Side-chain replacements in a nanobody against a DUF3240 domain

The starting design is a 119-residue nanobody, modelled against a largely helical surface of a DUF3240 domain-containing protein from a Rhodocyclaceae bacterium.

Target: MSSTRHNACLKLILPSALEEQVIDHLLRHPEGVGPFLAYRADGHGRPGSIASSGEQVRGRAARVVVEIQLDAGRAPALVAGLKAELPNADIAWWLTPLMDSGDFS

Starting design: QVQLQESGGGLVQAGGSLRLSCAASGISSINGALAWYRQTPGKQRERIAIILDDGYTAYVDSVKGRFTISRDDAKNTMYLQMNSLIPEDTAVYYCNLVKALDNKVRDFWGRGTQVTVSS

The predicted pose of the binder on its target:
């Protein structure tokens, strides 16, 4: 079997300026962390995440979502490490169980 | 109850050294993210050093090369070795533990220890 199975998905929602620091953190701490991907999203519903007053017409609260497959028991420690390294960062997160995972290899 | 207790603070002349300790009790291990912060009156706490359970460390530029964070998991204790102290290092130093307990991220703080560096 050429694939690794993980039982949880951690999503991190972060300002675009922090993408490299968060990715670097994940790469430095790979134990129990499976594949992850990053994509752009527009943030809504948080007063501080919407564009400044000068940008409200365009509605550009640029966010990066990092989706991480991982062992569920690893997720709290990973979040703790990110919080310690980036204590004032505007990062939201949530963790969901995966019923199953794999790839076609 | 998880408790963090700093020790090793005090008065020291510029150029001198101190070693701070942070002992944890009420938990079986200090696995997680450990940090030292410092605070001067009227300013926000500044995180100056971190150490993760895999041994990764990071420092703010103002203390790099002078301060060394370390941990002794057998003693549930974190340390900060402070060398080449300058008056600008005068502050209350706090230890911080961010740890997974019962699948929740928990944040614990010590009460602080005063470091005073005289010129």
């Amino acid at each position: 079997m050429s694939s690794t199975r993980h039982n949880a998905c951690l999503k991190l929602i972060l300002p675009s300026a922090l993408e490299e620091q968060v990715i670097d953190h994940l790469l430095r701490h790979p134990e129990g962390v499976g594949p992850f991907l990053a994509y752009r999203a527009d943030g809504h519903g948080r007063p501080g995440s919407i564009a400044s007053s000068g940008e409200q017409v365009r509605g550009r609260a640029a966010r990066v979502v990092v989706e991480i497959q991982l062992d569920a028991g690893r997720a709290p420690a990973l979040v703790a490490g990110l919080k310690a390294e980036l204590p004032n960062a505007d990062i939201a997160w949530w963790l969901t169980p995966l019923m199953d995972s794999g790839d076609f290899s | 109850q998880v408790q963090l207790q700093e020790s090793g603070g005090g008065l020291v002349q510029a150029g001198g050294s101190l070693r701070l300790s942070c002992a944890a009790s009420g938990i079986s291990s200090i696995n997680g993210a450990l940090a030292w912060y410092r605070q001067t009156p009227g300013k926000q706490r500044e995180r100056i050093a971190i150490i993760l359970d895999d041994g990764y460390t990071a420092y703010v530029d103002s203390v790099k090369g002078r301060f060394t964070i370390s941990r002794d998991d057998a003693k549930n204790t974190m340390y900060l070795q402070m060398n080449s102290l300058i008056p600008e290092d005068t502050a209350v130093y706090y230890c911080n533990l961010v740890k997974a307990l019962d699948n929740k991220v928990r944040d614990f703080w010590g009460r602080g220890t005063q470091v005073t560096v005289s010129s």

Numbering is sequential along each chain and follows no antibody scheme. All structures are computed, and every change in binding is a prediction rather than a measurement.

In CDR2 of the binder, I50, L52 and Y56 lie against the target's R28, H29, G81, A84 and E85, while D54 hydrogen-bonds to target H29. Framework R47 bonds to the backbone of target A84 and E85. A33 of CDR1 and V98, A100 and V105 of CDR3 cover the target's P76, V79, A80 and W93, and binder D107 forms a salt bridge with target K83. Each round alters the working design, the best so far, and is compared with it.

Round 1 makes the replacement Y56R in CDR2, where the tyrosine rests on target R28 and H29. Predicted binding worsens, and Y56 stays. The variant has no reliable pose, but losing a flat ring and placing a positive charge beside the target's arginine could both be costly.

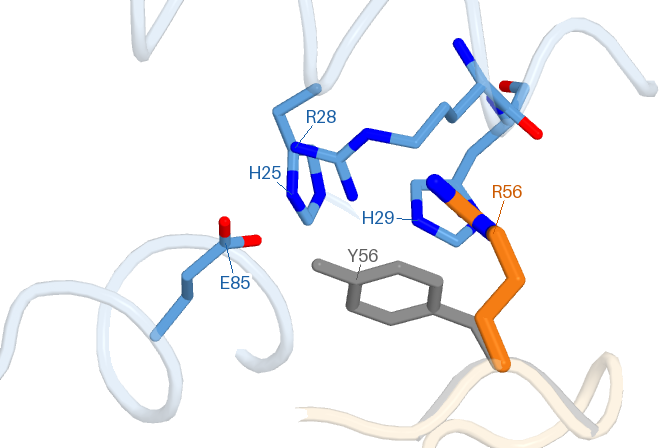
Y56R laid onto the earlier pose, with the old side chain gray, the new one orange and target H25, R28, H29 and E85 blue. In every panel, a dashed line is a polar contact in that particular model; the description keeps to bonds found in a majority of the models.

Round 2 combines L52N+Y56H+A100I+V105D. The old CDR2 residues touch target R28, H29 and G81, and the CDR3 pair touches P76, V79 and W93. The variant is predicted to bind worse and is dropped. No placement is dependable. Polar groups at 52 and 105 may suit their packing roles poorly, although no single replacement can be blamed.

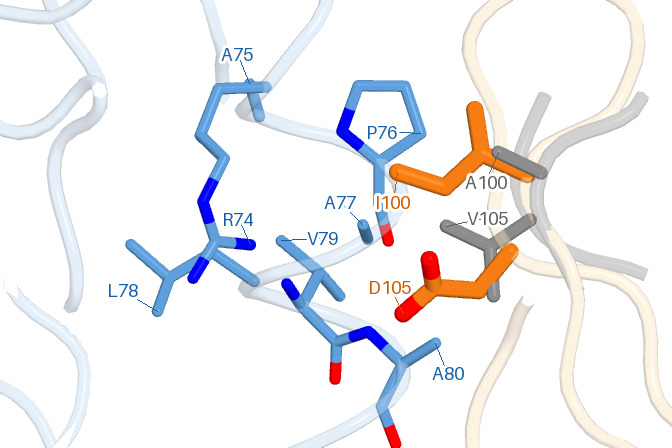
V105D and A100I laid onto the earlier pose, beside target residues R74 to A80.

Round 3 tests L52D+D102N+N103G+D107E. L52 meets target H29 and G81; in CDR3, D102 has no lasting contact, N103 grazes P76 and D107 pairs with K83. According to the model, the set probably impairs recognition and is not kept. The pose is unresolved. Burying a carboxylate where leucine packed is one plausible cost.

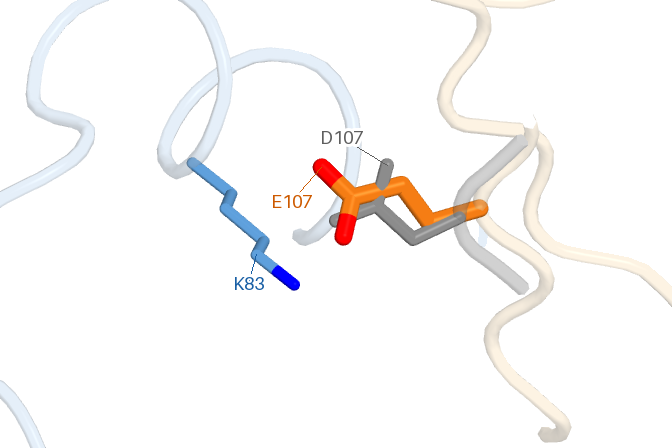
D107E laid onto the earlier pose, next to target K83.

Round 4 makes L52W alone, enlarging the side chain that lies on target H29 and G81. Predicted affinity improves greatly, and W52 enters the working design. The indole keeps those partners, reaches target H25 and E85, and hydrogen-bonds to the backbone of G81. Binder V98 gains target K83 and A84, while A33 and V105 give up some packing. Glycine has no side chain, so G81 probably leaves a hollow on the helix that a broad ring fills better than leucine.

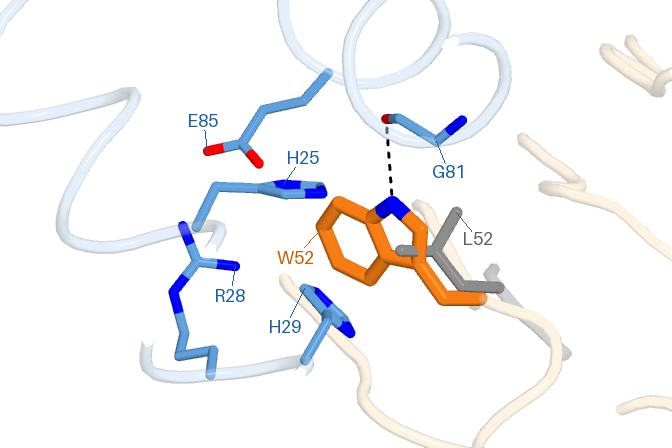
L52W among target H25, R28, H29, G81 and E85.

Round 5 introduces N31D+A58S+A100V, one in each CDR. Of the old residues, only A100 has a steady partner, target P76. Modelled binding improves, and all three are carried forward. V100 extends to target V79 and W93, S58 hydrogen-bonds to E85, and D31 brushes A77. Binder W52 adds target L78 and L82 but loses its backbone bond, and V105 leaves V79 and A80. Fuller hydrophobic cover and the serine's bond may both help, but their shares cannot be separated.

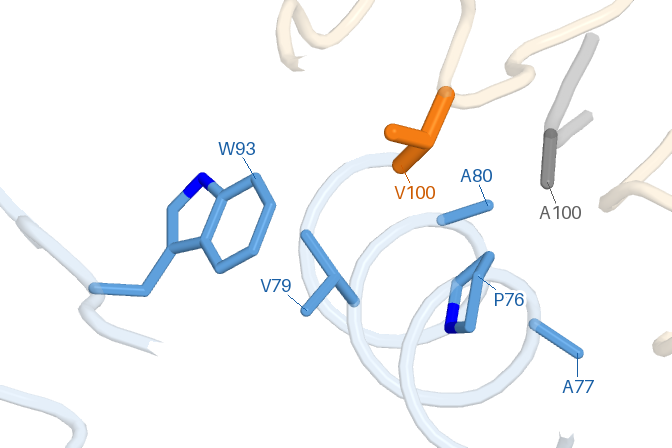
A100V with target P76, A77, V79, A80 and W93.

Round 6 tries W52F. The tryptophan now touches target H25, H29, L78, G81, L82 and E85, and hydrogen-bonds to the last. The variant shows essentially no predicted gain or loss, so W52 remains. Phenylalanine keeps H25, H29, G81 and E85, though the leucine contacts go, as do the bonds from positions 52 and 58 to E85. An aromatic face therefore seems to matter more than those hydrogen bonds.

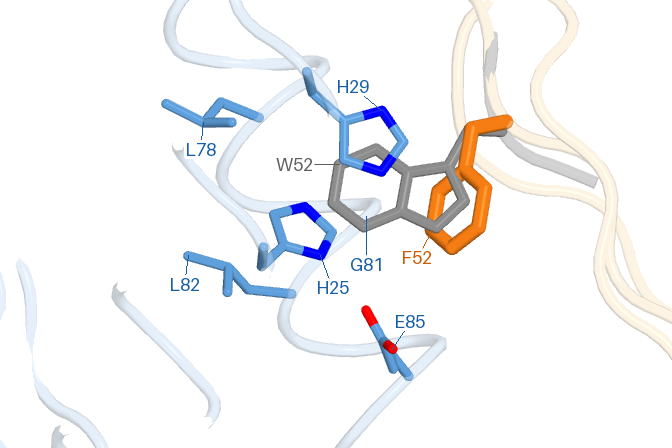
W52F with target H25, H29, L78, G81, L82 and E85.

Round 7 makes R106G at a CDR3 position with no regular target partner. In the model, recognition is probably left intact, and the working design is unchanged. Glycine makes no contact either, which suggests that this side chain contributes little.

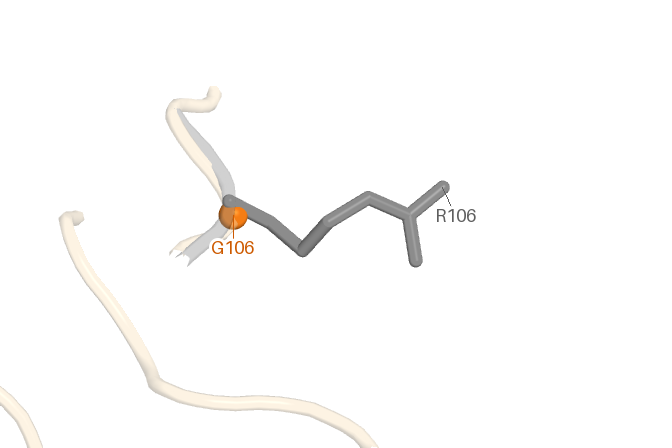
R106G, with no target residue near enough to be drawn.

Round 8 joins A33Y+W52H+K99V. A33 lies just within reach of target A80, G81 and A84, W52 occupies the site over G81, and K99 of CDR3 skims A80. Predicted affinity weakens sharply, and the set is discarded. The model finds no convincing arrangement. Tyrosine may crowd the helix, and histidine offers a smaller, more polar ring, but neither effect is isolated.

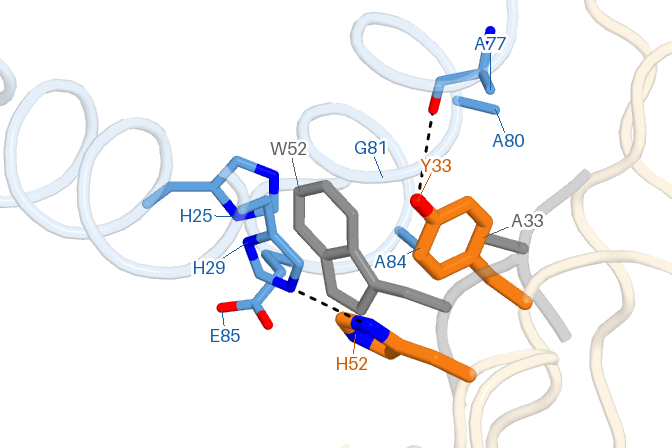
W52H and A33Y near target H25, H29, A77, A80, G81, A84 and E85.

Round 9 applies Y56F+K99L+V105K+D107E. Y56 leans on target R28 and H29, V105 lies on K83 and W93, and K99 and D107 lightly touch A80 and K83, respectively. Binding is expected to worsen greatly, so none is retained. With the pose uncertain, one can only suspect a cause, such as repulsion between the new lysine and target K83.

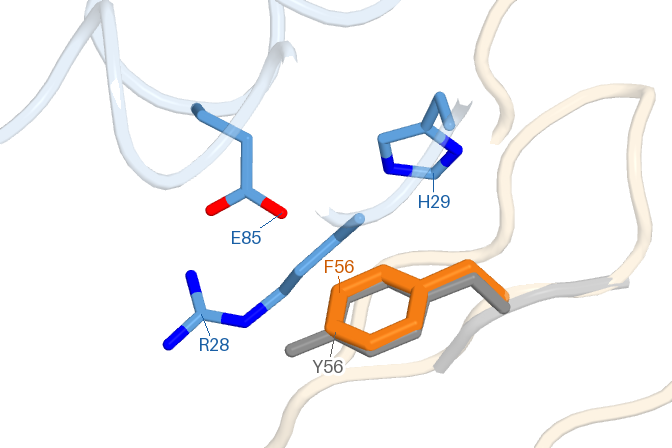
Y56F laid onto the earlier pose, beside target R28, H29 and E85.

Round 10 tests D31N+W52F+D54S+R106F. D31 grazes target A77, W52 covers G81 and its neighbours, D54 bonds to H29 and forms a salt bridge with R74, and R106 has no partner. The variant is predicted to bind far worse and is set aside. F52 packs as in round 6, N31 and F106 make no steady contact, and S54 keeps the H29 bond. However, target R74 loses its salt bridges to both binder D54 and D53. Since W52F alone was neutral, the lost charge pairing is a reasonable suspect.

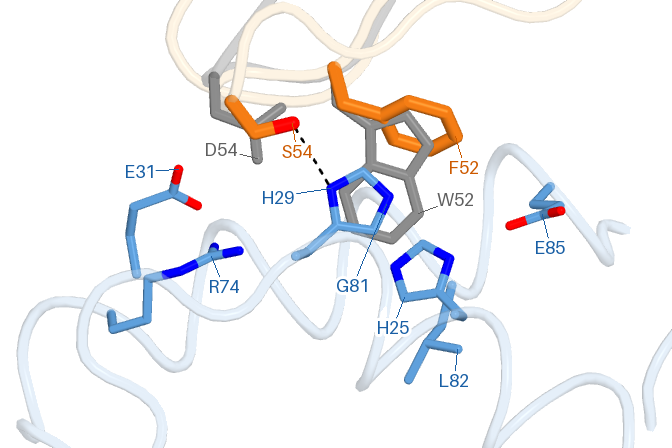
W52F and D54S with target H25, H29, E31, R74, G81, L82 and E85.

Round 11 combines A33P+I50V+Y56V. A33 sits at the edge of contact with target A80, G81 and A84, I50 rests on A84 and E85, and Y56 on R28 and H29. The model indicates that recognition is probably much impaired, and the working design stands. P33 settles against the helix, but V50 loses touch with the target and V56 retains only H29. Binder R47 also loses its bond to the backbone of target E85. The shorter CDR2 side chains probably leave this flank poorly covered.

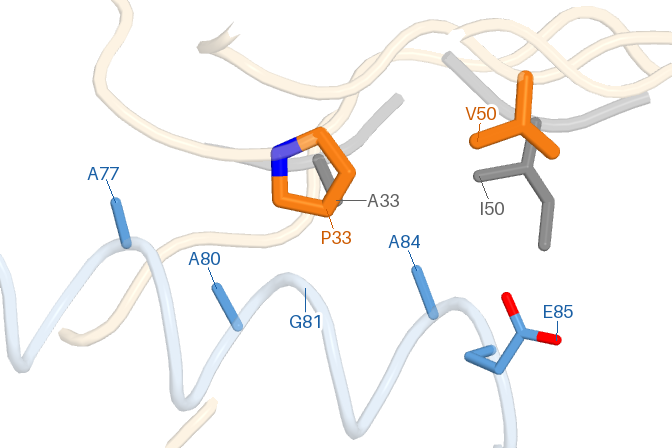
A33P and I50V beside target A77, A80, G81, A84 and E85.

Round 12 makes I50L+D54G+S58T+N103V. I50 contacts target A84 and E85, D54 engages H29 and R74, S58 bonds to E85, and N103 brushes W93. Computed affinity weakens, and the replacements are not adopted. L50, T58 and V103 preserve their predecessors' contacts, whereas G54 makes none and binder D53 again loses target R74. As in round 10, removing the aspartate is the likeliest explanation.

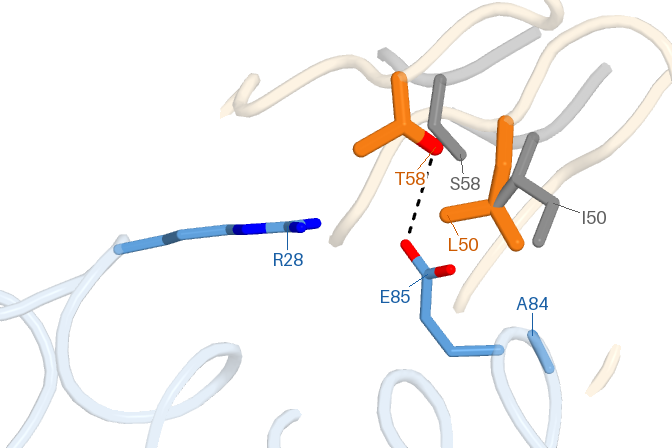
I50L and S58T with target R28, A84 and E85.

Round 13 tries V105Q alone, at the CDR3 valine lying against target K83 and W93. Predicted binding worsens markedly, and valine stays. No trustworthy pose emerges. The indole and the hydrocarbon stem of the lysine appear to favor a compact nonpolar neighbour, consistent with the earlier variants bearing aspartate or lysine here.

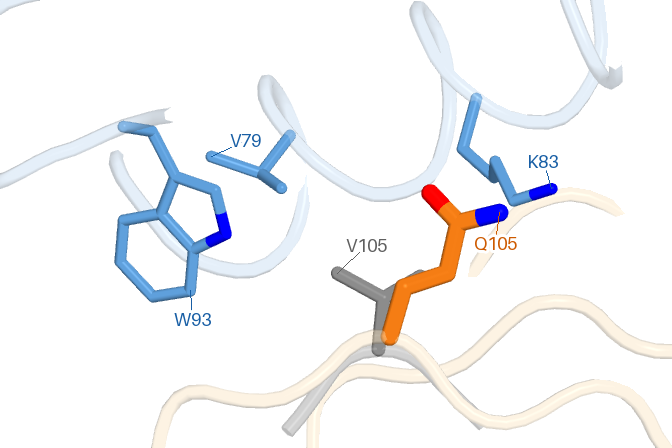
V105Q laid onto the earlier pose, near target V79, K83 and W93.

Round 14 introduces S29F+I30R+W52F+K104R. Binder S29 and I30 in CDR1 and K104 in CDR3 have no steady target contacts, while W52 fills the site over G81. The variant is predicted to bind better and becomes the working design. F52 touches target H25, H29, G81 and E85, the other new residues stay clear of the target, and binder I50 and S58 lose E85. The contacts do not explain the gain, particularly as W52F alone made no difference.

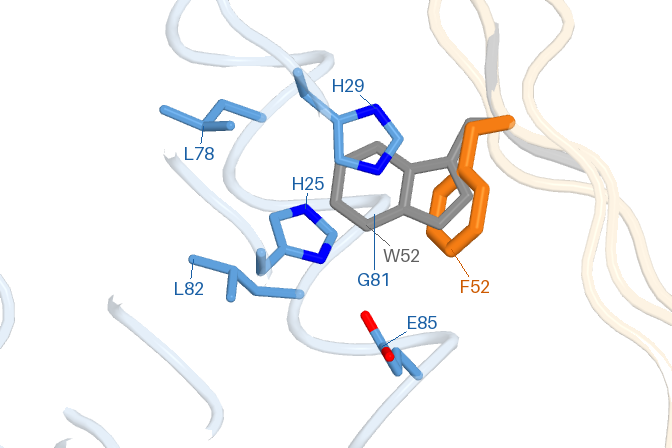
W52F amid target H25, H29, L78, G81, L82 and E85.

Round 15 makes F52L, restoring the original residue where phenylalanine meets target H25, H29, G81 and E85. By the model's account this probably impairs recognition, and F52 is kept. Leucine reaches only H29 and G81. This mirrors round 4 and supports the inference that the site rewards a broad ring.

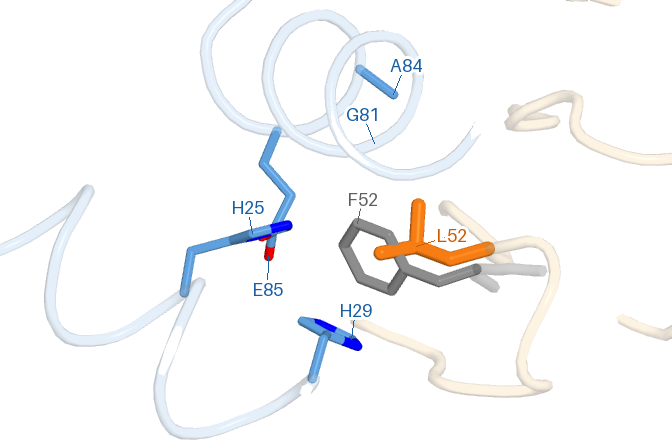
F52L with target H25, H29, G81, A84 and E85.

Round 16 alters a stretch of CDR2 with F52Y+D53E+D54R. F52 lies over target G81, D53 pairs with R74 and touches A77, and D54 bonds to H29. Predicted affinity weakens, so the set is left behind. Y52 hydrogen-bonds to target E85, E53 keeps A77 but loses R74, and R54 leaves H29 for a salt bridge with target E31. The new polar contacts apparently fail to compensate for those given up.

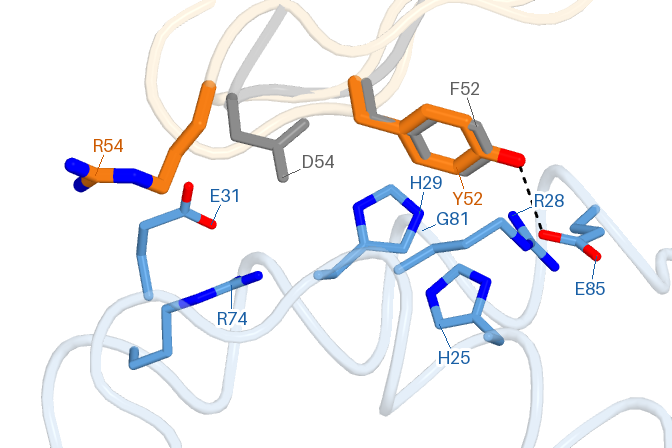
F52Y and D54R with target H25, R28, H29, E31, R74, G81 and E85.

Round 17 tests K99W, where the CDR3 lysine only skims target A80. Modelled binding worsens, and lysine remains. Tryptophan makes the same marginal contact, so its bulk adds no packing, and the contacts leave the loss unexplained.

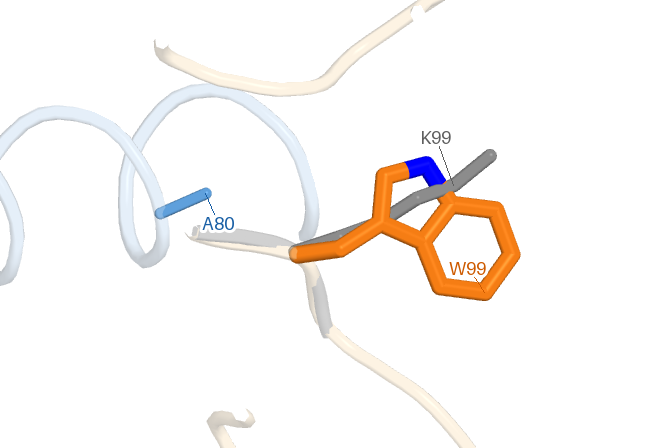
K99W beside target A80.

Round 18 combines L101I+D102E+R106G, all at CDR3 positions without lasting target contacts. The variant brings neither gain nor loss in predicted binding and is not carried forward. The new residues also stay off the target, which probably accounts for the tolerance.

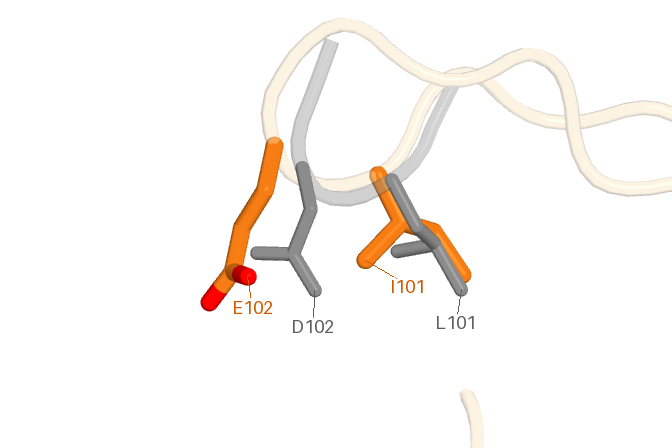
L101I and D102E, with no target residue close enough to appear.

Round 19 makes A33Q, where the CDR1 alanine lightly touches target A80, G81 and A84. The model suggests that recognition is probably impaired, and alanine stays. The binder adopts a different pose, with Q33 bonding to the backbone of target G73 and A77 and lying against P76 and A77. The original arrangement may lack room for a long side chain, as the variant with tyrosine here also suggests.

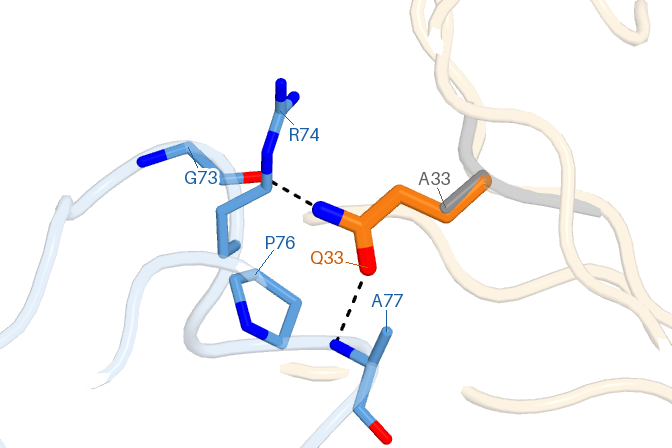
A33Q, with the old binder laid onto the new pose, near target G73, R74, P76 and A77.

The best design overall is that of round 14, which differs from the start by S29F+I30R+N31D+L52F+A58S+A100V+K104R. Its interface is modelled with confidence, and it is predicted to bind far better than the starting design.

Final design: QVQLQESGGGLVQAGGSLRLSCAASGISFRDGALAWYRQTPGKQRERIAIIFDDGYTSYVDSVKGRFTISRDDAKNTMYLQMNSLIPEDTAVYYCNLVKVLDNRVRDFWGRGTQVTVSS

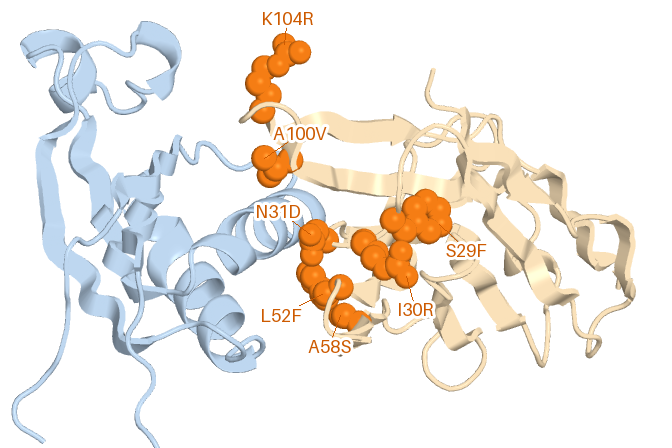
The whole final complex, with the target pale blue, the binder pale orange and the side chains that differ from the start as orange spheres.

The predictions favor, above all, tryptophan or phenylalanine at binder position 52, spanning target H25, H29, G81 and E85. Around this ring they favor keeping Y56 on target R28 and H29, I50 on A84, and R47 at the backbone of A84 and E85. They also favor aspartates at 53 and 54, facing target R74 and H29, although that evidence comes from combined replacements. In CDR3, compact hydrophobic side chains suit the target: V98 on A80, K83 and A84, V100 on P76 and V79, and V105 on K83 and W93.

The predictions disfavor leucine at binder position 52, arginine at 56, glutamine at 105, and added bulk at 33 or 99. Small polar residues at 52, charges at 105 and shorter side chains at 50 and 56 are also best avoided, though each was seen only alongside other replacements. Positions 101, 102 and 106 tolerate some change, but the predicted interface rests on an aromatic ring over the target's helical glycine, flanked by nonpolar packing and a pair of acidic side chains.